Engineer: An aspartate sits in a loop between helices of our target, a response regulator transcription factor from Pseudomonadota. The binder is an antibody Fv, numbered sequentially along each chain.

Target: MQGDTGPAETGAHEEAPSLLSPREKEVLALITKGFTTVEVARMLDLSHFTVRTFVRRIYSKLEVTSKAEAIYEARTLGLLNS

Starting design: VH: EVQLQQSGPELVQPGASVKISCKTSGYEFADYRVHWVKQSHGKSLEWIGGIDVLDDEISYKQSFKDKATLTVDKSSSTAYMELNSLTSEDSAVYYCATNKFKYWGQGTLVTVSA VL: DILLTQSPAILSVSPGERVSFSCRASQSVSIFLHWFQQRINGSPRLLIEYASSLASGIPSRFSGSGSGTDFTLTINSVESEDIADYYCQQSYNIPTTFGSGTKLEIK

Predicted starting complex, target first:
């Protein structure tokens, strides 16, 4: 559906970049490149549980429930640097 | 600025225990695993173990499993390593490191002597 | 445990020369191989992560290459401040391990 680029969510989207920690942005970047949470854990030197916790926090902050939604929302908000 | 400040040098007798602290600042403590590394004089680096700060998961190199105990205090952003039953073979510099070994403490010299 | 063998044990070079450090793993570590510098009385300093990625703040004269079992750290033009011990480290398997080290000397 539609090509509108603006956020369709709450006003919290305008604050999303300031709400994601540097570590959360790093996790998000790897998830959006297609790495699994197990692979992210290895790359970031974290337990799998800790990575899943970051993913849950990221999705909550972005108000999304899927990876596809997260990728779309992250690009819309300018959160991806690579 | 990220800093890992370790406790000062220890001169101890065989059989004693020591507890080394690693106080962190300049980053979110729960974001990265804290590692501990041994370096005997003139030797290479040897990984002792690591602790995931968020969930307290601990991994040890097998040879250190009964020698070292890793803990964290999240309220003070401080990691600890306790070494027990010290012998002269435990004399070394001990480092803490975090963020995939990007940041290192200054090292703590432990000398075990009679 | 994955053994990392560094060769040679000592490299002696003149300022401005190109130098290469070798690290060989006893089994594949994919790209999970990292390089560190340690000056006398100093803490280890990360130079290269994931075989070839230059760490932030590290001079561009440093570079890394390789994958699998054979890895190389290169200093394009050695400077006097590069006098140090150099270590490779693998993060592919637990326990993470460090290489035996190569000492760089300036003649």
């Amino acid at each position: 559906m539609q090509g509108d680029t603006g956020p369709a969510e709450t006003g919290a989207h305008e604050e999303a970049p300031s709400l994601l920690s540097p570590r959360e942005k790093e996790v998000l970047a790897l998830i959006t490149k297609g790495f699994t949470t197990v692979e992210v854990a290895r790359m970031l030197d974290l337990s799998h549980f800790t990575v899943r916790t970051f993913v849950r926090r990221i999705y909550s902050k972005l108000e999304v429930t899927s990876k596809a939604e997260a990728i779309y929302e992250a690009r819309t908000l300018g959160l991806l640097n690579s | 600025e990220v800093q890992l400040q370790q406790s000062g040098p220890e001169l101890v007798q065989p059989g004693a225990s020591v507890k080394i602290s690693c106080k962190t600042s300049g980053y979110e403590f729960a974001d990265y695993r804290v590692h501990w590394v041994k370096q005997s004089h003139g030797k290479s680096l040897e990984w002792i173990g690591g602790i995931d700060v968020l969930d307290d998961e601990i991994s040890y190199k097998q040879s250190f499993k009964d020698k070292a105990t890793l803990t964290v205090d999240k309220s003070s952003s401080t990691a600890y390593m306790e070494l027990n039953s010290l012998t002269s073979e435990d004399s070394a510099v001990y480092y803490c490191a975090t963020n995939k070994f990007k940041y290192w403490g200054q090292g703590t010299l432990v000398t075990v002597s009679a | 445990d994955i053994l990392l063998t560094q060769s040679p044990a000592i490299l002696s070079v003149s300022p401005g020369e190109r130098v290469s450090f070798s690290c060989r793993a006893s089994q594949s570590v994919s790209i999970f191989l990292h390089w560190f510098q340690q000056r006398i009385n100093g803490s280890p300093r990360l130079l290269i992560e994931y075989a070839s990625s230059l760490a932030s703040g590290i001079p561009s004269r440093f570079s890394g290459s390789g994958s699998g079992t054979d890895f190389t750290l290169t200093i394009n033009s050695v400077e006097s401040e590069d006098i140090a011990d150099y270590y490779c480290q693998q993060s592919y398997n637990i326990p993470t391990t460090f290489g035996s080290g190569t000492k760089l000397e300036i003649k």

Analyst: Every structure and outcome here is computed, and none rests on measurement. That aspartate is target Asp45, initially met by heavy-chain Arg33 and His35. Heavy-chain CDR2 lies against target Ser47 and the following helix, while the light chain meets target Arg42 and Met43.

Engineer: Do heavy-chain H35Y and D52H help or harm binding?

Analyst: They harm it greatly, in the prediction. Heavy-chain His35 hydrogen-bonds to target Asp45, and heavy-chain Asp52 to target Ser47 and Thr50. Larger rings may not fit there, and no reliable pose emerges.

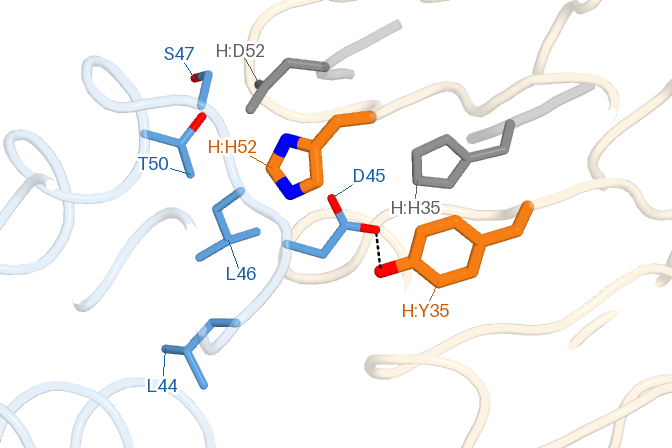
Heavy-chain D52H and H35Y near target Asp45, Ser47 and Thr50, with old side chains gray, new ones orange and target residues blue. Only one of the repeated predictions is pictured each time, with dashes for its possible hydrogen bonds; some don't hold up in repeat predictions, and the text doesn't count them.

Engineer: Would ordering heavy-chain Y32R, D52G, L54F and D55R give me a better binder?

Analyst: No, a far worse one is predicted, with no dependable placement. The original residues touch target Arg23, Ser47, Phe49, Thr50 and Thr53. Glycine cannot make aspartate's side-chain hydrogen bonds, and an arginine near target Arg23 could be repelled.

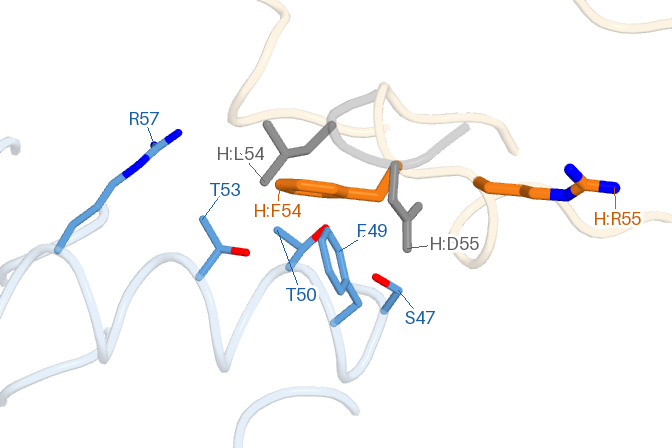
Heavy-chain L54F and D55R, laid onto the earlier pose, near target Phe49, Thr50 and Thr53.

Engineer: Does the design with heavy-chain R33E and E57S outperform the current lead?

Analyst: No, it is predicted to underperform badly, with its pose unresolved. Heavy-chain Glu57 only grazes target Ser47, so I suspect R33E, which swaps a salt-bridge partner of target Asp45 for a like charge.

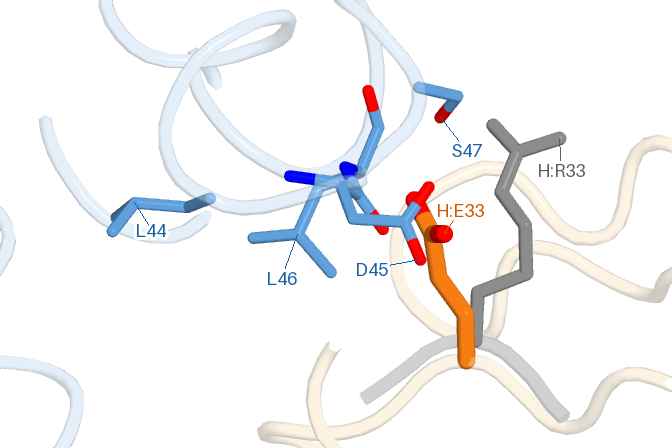
Heavy-chain R33E, laid onto the earlier pose, near target Asp45.

Engineer: How would you classify heavy-chain D52S with L54G?

Analyst: Affinity-reducing, as modelled, and the pose is uncertain. Serine may be too short to bridge target Ser47 and Thr50, and glycine cannot replace leucine's packing against target Thr50 and Thr53.

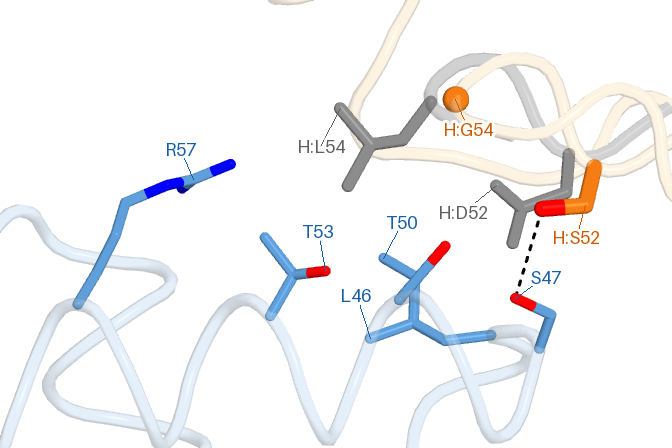
Heavy-chain D52S and L54G near target Ser47, Thr50 and Thr53.

Engineer: Are light-chain F32L and Y92E likely to be harmful?

Analyst: No, they are predicted to be neutral. Phenylalanine's packing on target Arg42 and Met43 disappears, as does the tyrosine backbone's hydrogen bond to Arg42. Heavy-chain Glu57 settles against target Ser47, but the contacts don't fully explain the tolerance.

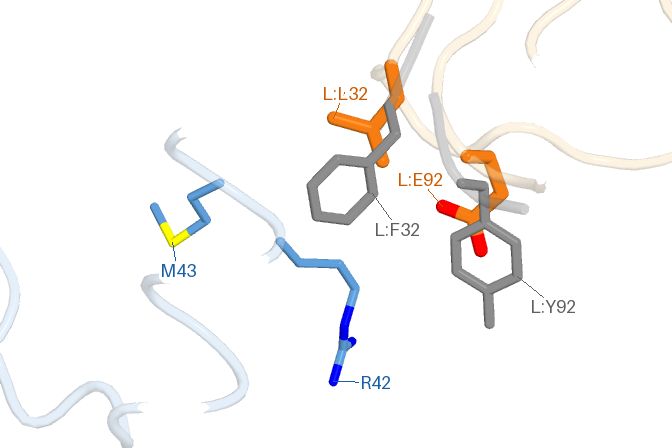
Light-chain F32L and Y92E near target Arg42 and Met43.

Engineer: Do heavy-chain L54T and K100N help or harm?

Analyst: Neither, really, by the prediction. The threonine keeps target Thr50 but loses Thr53. In CDR3, lysine's salt bridge to target Glu26 and packing on Leu44 give way to packing and a backbone hydrogen bond at target Asp45, perhaps an even trade. We keep the starting design.

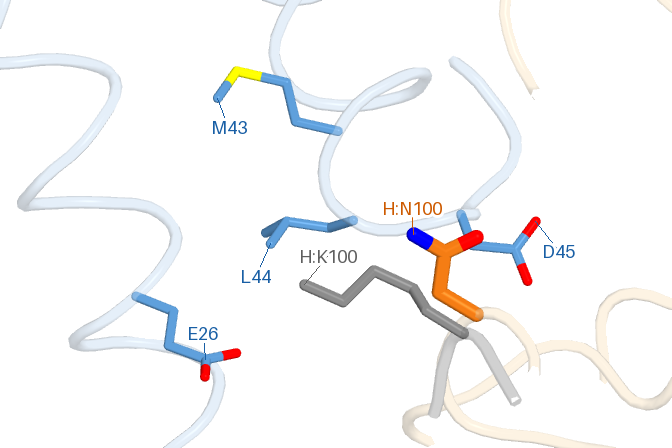
Heavy-chain K100N near target Glu26, Leu44 and Asp45.

Engineer: Would heavy-chain D55S and K100R give me a better binder?

Analyst: Yes, a better one is predicted, and it becomes the current lead. Serine preserves aspartate's contacts with target Ser47 and Phe49. Arginine keeps lysine's contacts and adds packing on target Asp45, which may outweigh its closeness to the positive target Arg23. Neither edit is tested alone.

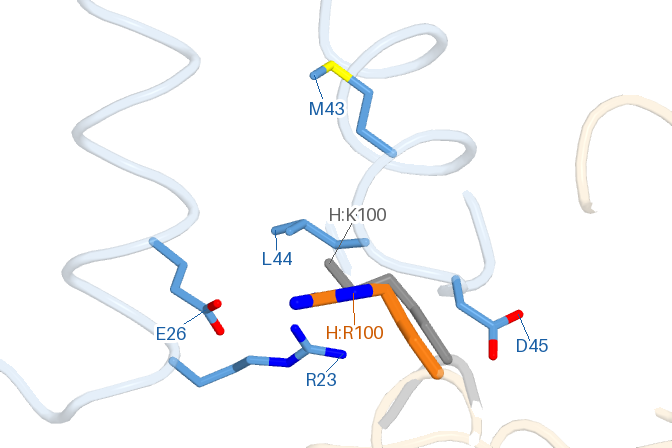
Heavy-chain K100R near target Arg23, Glu26, Leu44 and Asp45.

Engineer: Do heavy-chain D31E, R33Y and H35N with light-chain Y92D outperform that lead?

Analyst: No, predicted binding is far poorer, with no trustworthy pose. Both heavy-chain partners of target Asp45 are replaced, plausibly leaving its charge unsatisfied, though the other edits also alter residues touching target Arg23 and Arg42.

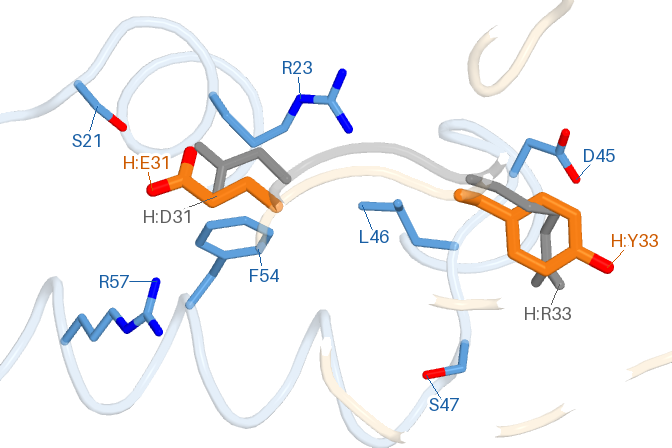
Heavy-chain D31E and R33Y near target Arg23, Asp45 and Phe54.

Engineer: How would you classify heavy-chain R100F with light-chain F32Y?

Analyst: Affinity-reducing, in the model. Phenylalanine still rests on target Asp45 but loses Leu44 and the Glu26 salt bridge, a likely cost. The light-chain tyrosine keeps target Arg42 but loses Met43.

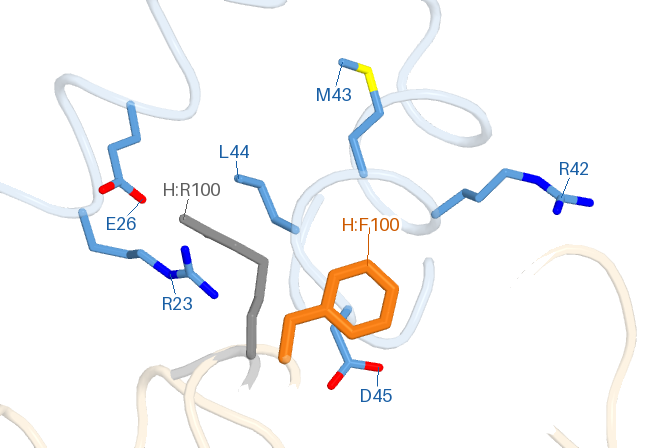
Heavy-chain R100F near target Glu26, Leu44 and Asp45.

Engineer: Are heavy-chain D52N and light-chain Y50V likely to be harmful?

Analyst: Yes, severely so in the prediction, which finds no convincing pose. Asparagine replaces an acceptor oxygen with a donor group, which may suit target Ser47 and Thr50 poorly. Valine cannot make tyrosine's hydrogen bond to the backbone of target Met43. Either could be responsible.

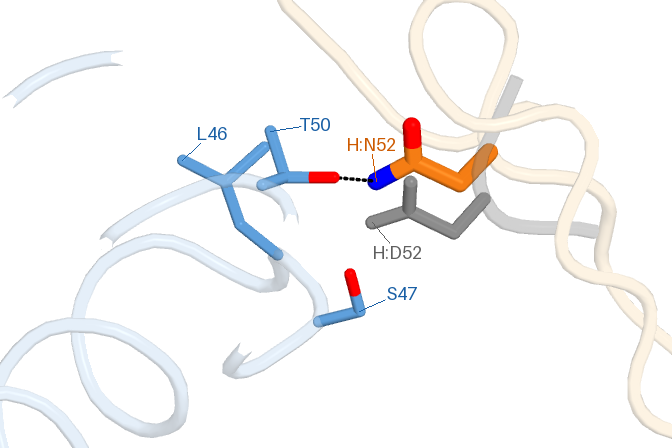
Heavy-chain D52N near target Ser47 and Thr50.

Engineer: Do heavy-chain L54T and S55H help or harm?

Analyst: They are predicted to harm. The threonine again loses target Thr53, while histidine trades serine's hydrogen bond to target Ser47 for bonds to Thr53 and the Phe49 backbone. Neighbouring residues gain contacts too, so contacts alone don't explain the decline.

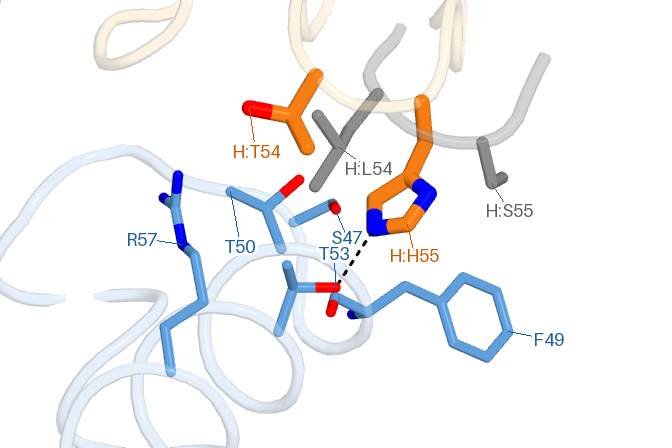
Heavy-chain S55H and L54T near target Phe49, Thr50 and Thr53.

Engineer: Would heavy-chain E57V and light-chain Y92W give me a better binder?

Analyst: Yes, by the prediction, and both carry forward. Valine keeps glutamate's contact with target Ser47 and adds Phe49, a natural partner for a nonpolar side chain. Tryptophan holds target Arg42 as tyrosine does. Heavy-chain Arg33 and Asp52 also gain packing on target Leu46, so the benefit may be distributed.

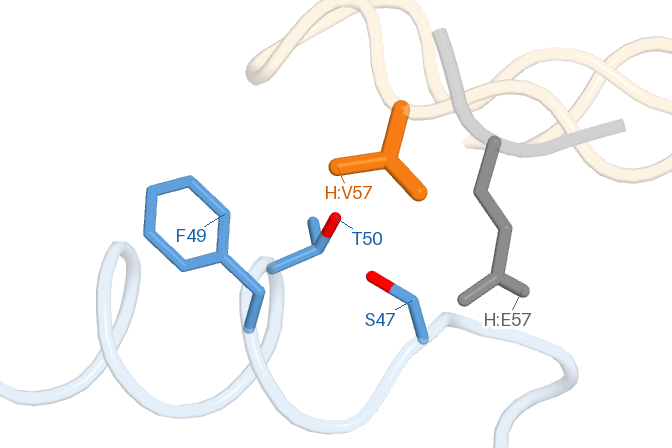
Heavy-chain E57V near target Ser47 and Phe49.

Engineer: Do heavy-chain Y32W and light-chain F32Y outperform the current lead?

Analyst: No, they are predicted to perform alike, so the lead stays. The heavy-chain ring still lies against target Arg23, and the light-chain ring against target Arg42 and Met43. These aromatics seem interchangeable here.

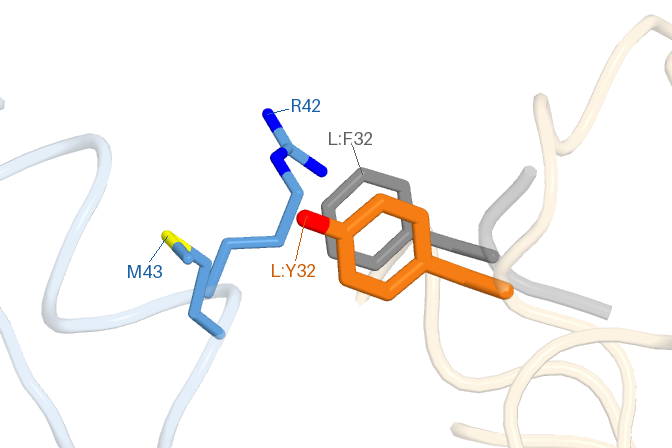
Light-chain F32Y near target Arg42 and Met43.

Engineer: How would you classify heavy-chain D31E with S55F?

Analyst: Affinity-reducing, as computed. Glutamate gains a hydrogen bond to target Ser21 but loses Phe54. Phenylalanine gives up serine's hydrogen bond to target Thr50 and packs on Thr50, Thr53 and Arg57. Heavy-chain Leu54 loses both threonines, suggesting that the ring crowds it out.

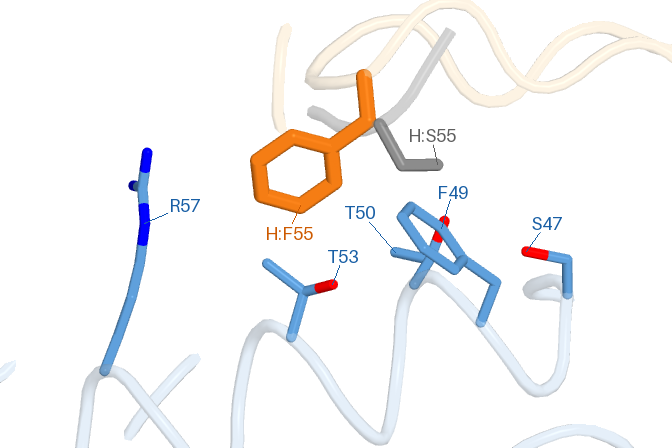
Heavy-chain S55F near target Thr50, Thr53 and Arg57.

Engineer: Are heavy-chain Y32I and S55D with light-chain S91Q and T96R likely to be harmful?

Analyst: No, they are predicted to be beneficial, and this becomes the current lead. Light-chain Arg96 forms a salt bridge with target Asp45, where threonine has no lasting contact. Light-chain Gln91 packs on that aspartate and hydrogen-bonds to the backbone of target Arg42, which serine only brushes.

Heavy-chain Asp55 hydrogen-bonds to target Thr53 as well as Thr50. Heavy-chain Ile32 loses tyrosine's contact with target Arg23, but heavy-chain Asp31 and Asn99 gain hydrogen bonds there. Fuller polar pairing may explain the gain, though no edit is isolated.

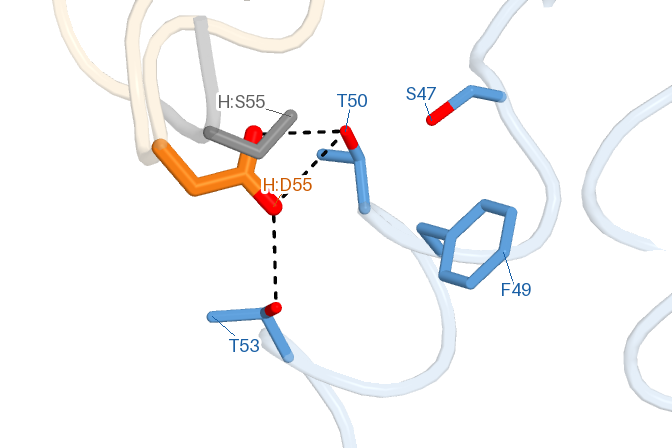
Heavy-chain S55D near target Thr50 and Thr53.

Engineer: Do heavy-chain V57E and R100P with light-chain W92Y and R96T help or harm?

Analyst: Predicted binding suffers greatly, and the pose becomes unreliable. The edits remove the light-chain arginine that pairs with target Asp45 and change residues packing on target Phe49 and Arg42. Proline may also distort CDR3 where its backbone bonds to target Asp45.

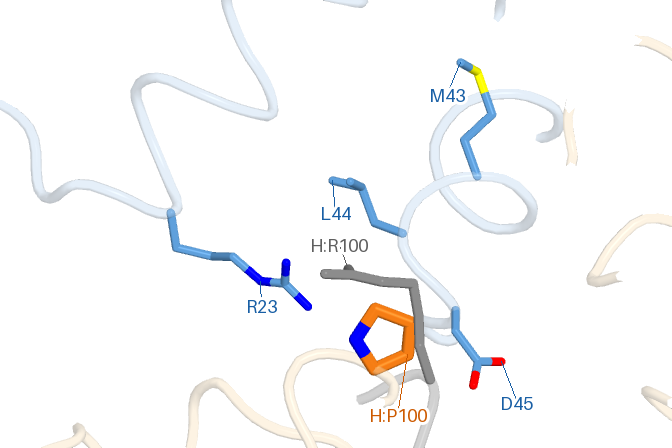
Heavy-chain R100P near target Leu44 and Asp45.

Engineer: Would heavy-chain D55G and V57I give me a better binder?

Analyst: No, a worse one is expected. Isoleucine keeps target Phe49 and adds Ser47, but glycine loses aspartate's hold on target Thr50 and Thr53, the likelier cause. Heavy-chain Asp31 also trades its hydrogen bonds with target Arg23 for a salt bridge to Arg57.

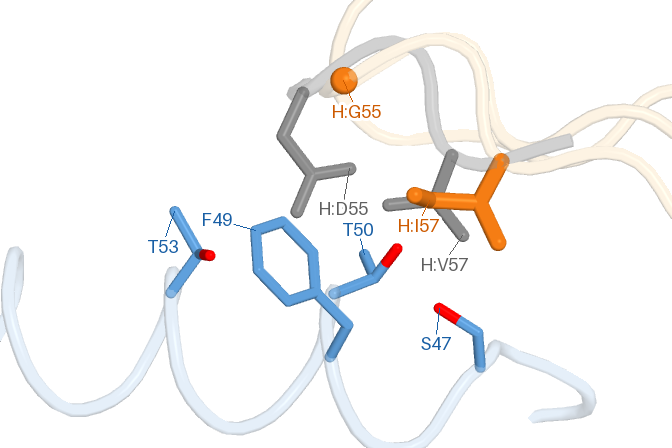
Heavy-chain V57I and D55G near target Phe49, Thr50 and Thr53.

Engineer: Do heavy-chain R100G and light-chain R96S outperform the current lead?

Analyst: No, they are predicted to underperform by a wide margin. Glycine retains the backbone hydrogen bond to target Asp45, but serine loses the salt bridge. That loss probably matters, and a more flexible heavy-chain CDR3 may contribute.

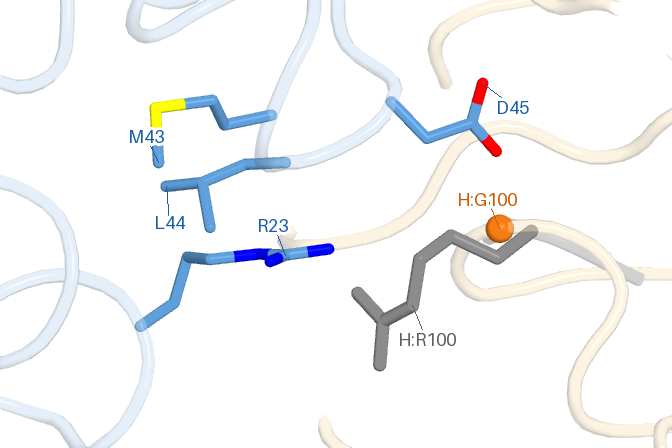
Heavy-chain R100G near target Arg23 and Asp45.

Engineer: Which design is best overall?

Analyst: The current lead, which has a confidently modelled interface and far better predicted binding than the start. It carries heavy-chain Y32I, E57V and K100R and light-chain S91Q, Y92W and T96R, with heavy-chain Asp55 restored.

Final design: VH: EVQLQQSGPELVQPGASVKISCKTSGYEFADIRVHWVKQSHGKSLEWIGGIDVLDDVISYKQSFKDKATLTVDKSSSTAYMELNSLTSEDSAVYYCATNRFKYWGQGTLVTVSA VL: DILLTQSPAILSVSPGERVSFSCRASQSVSIFLHWFQQRINGSPRLLIEYASSLASGIPSRFSGSGSGTDFTLTINSVESEDIADYYCQQQWNIPRTFGSGTKLEIK

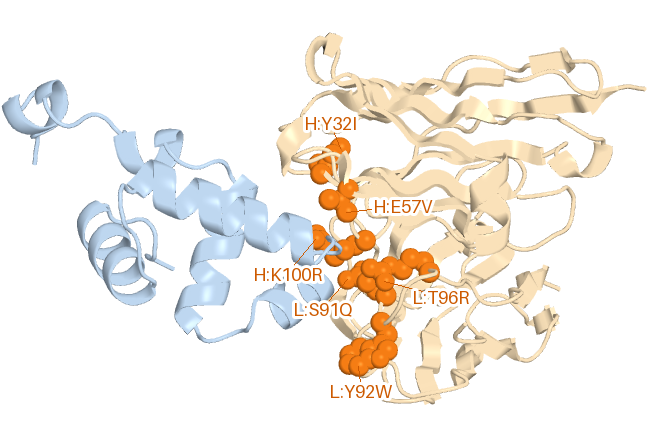
The whole final complex, with the target pale blue, the binder pale orange and side chains that differ from the start as orange spheres.

Engineer: What does this target want from a binder?

Analyst: The predictions favor surrounding target Asp45 with positive charges and hydrogen-bond partners: heavy-chain Arg33 and His35, the heavy-chain CDR3 backbone and light-chain Arg96. Target Ser47, Thr50 and Thr53 suit short acceptors, heavy-chain Asp52 and Asp55, with heavy-chain Leu54 packed alongside and a nonpolar heavy-chain Val57 against target Phe49.

Heavy-chain Asp31 and Asn99 supply hydrogen bonds to target Arg23. Light-chain Tyr50, Gln91 and Trp92 bond to target Met43 or Arg42, though light-chain positions 32 and 92 appear more forgiving.

The edits were tested in groups, so individual blame is inferred. Still, the predictions argue against replacing heavy-chain Asp52, removing the arginines around target Asp45, or putting a ring or glycine at heavy-chain position 55.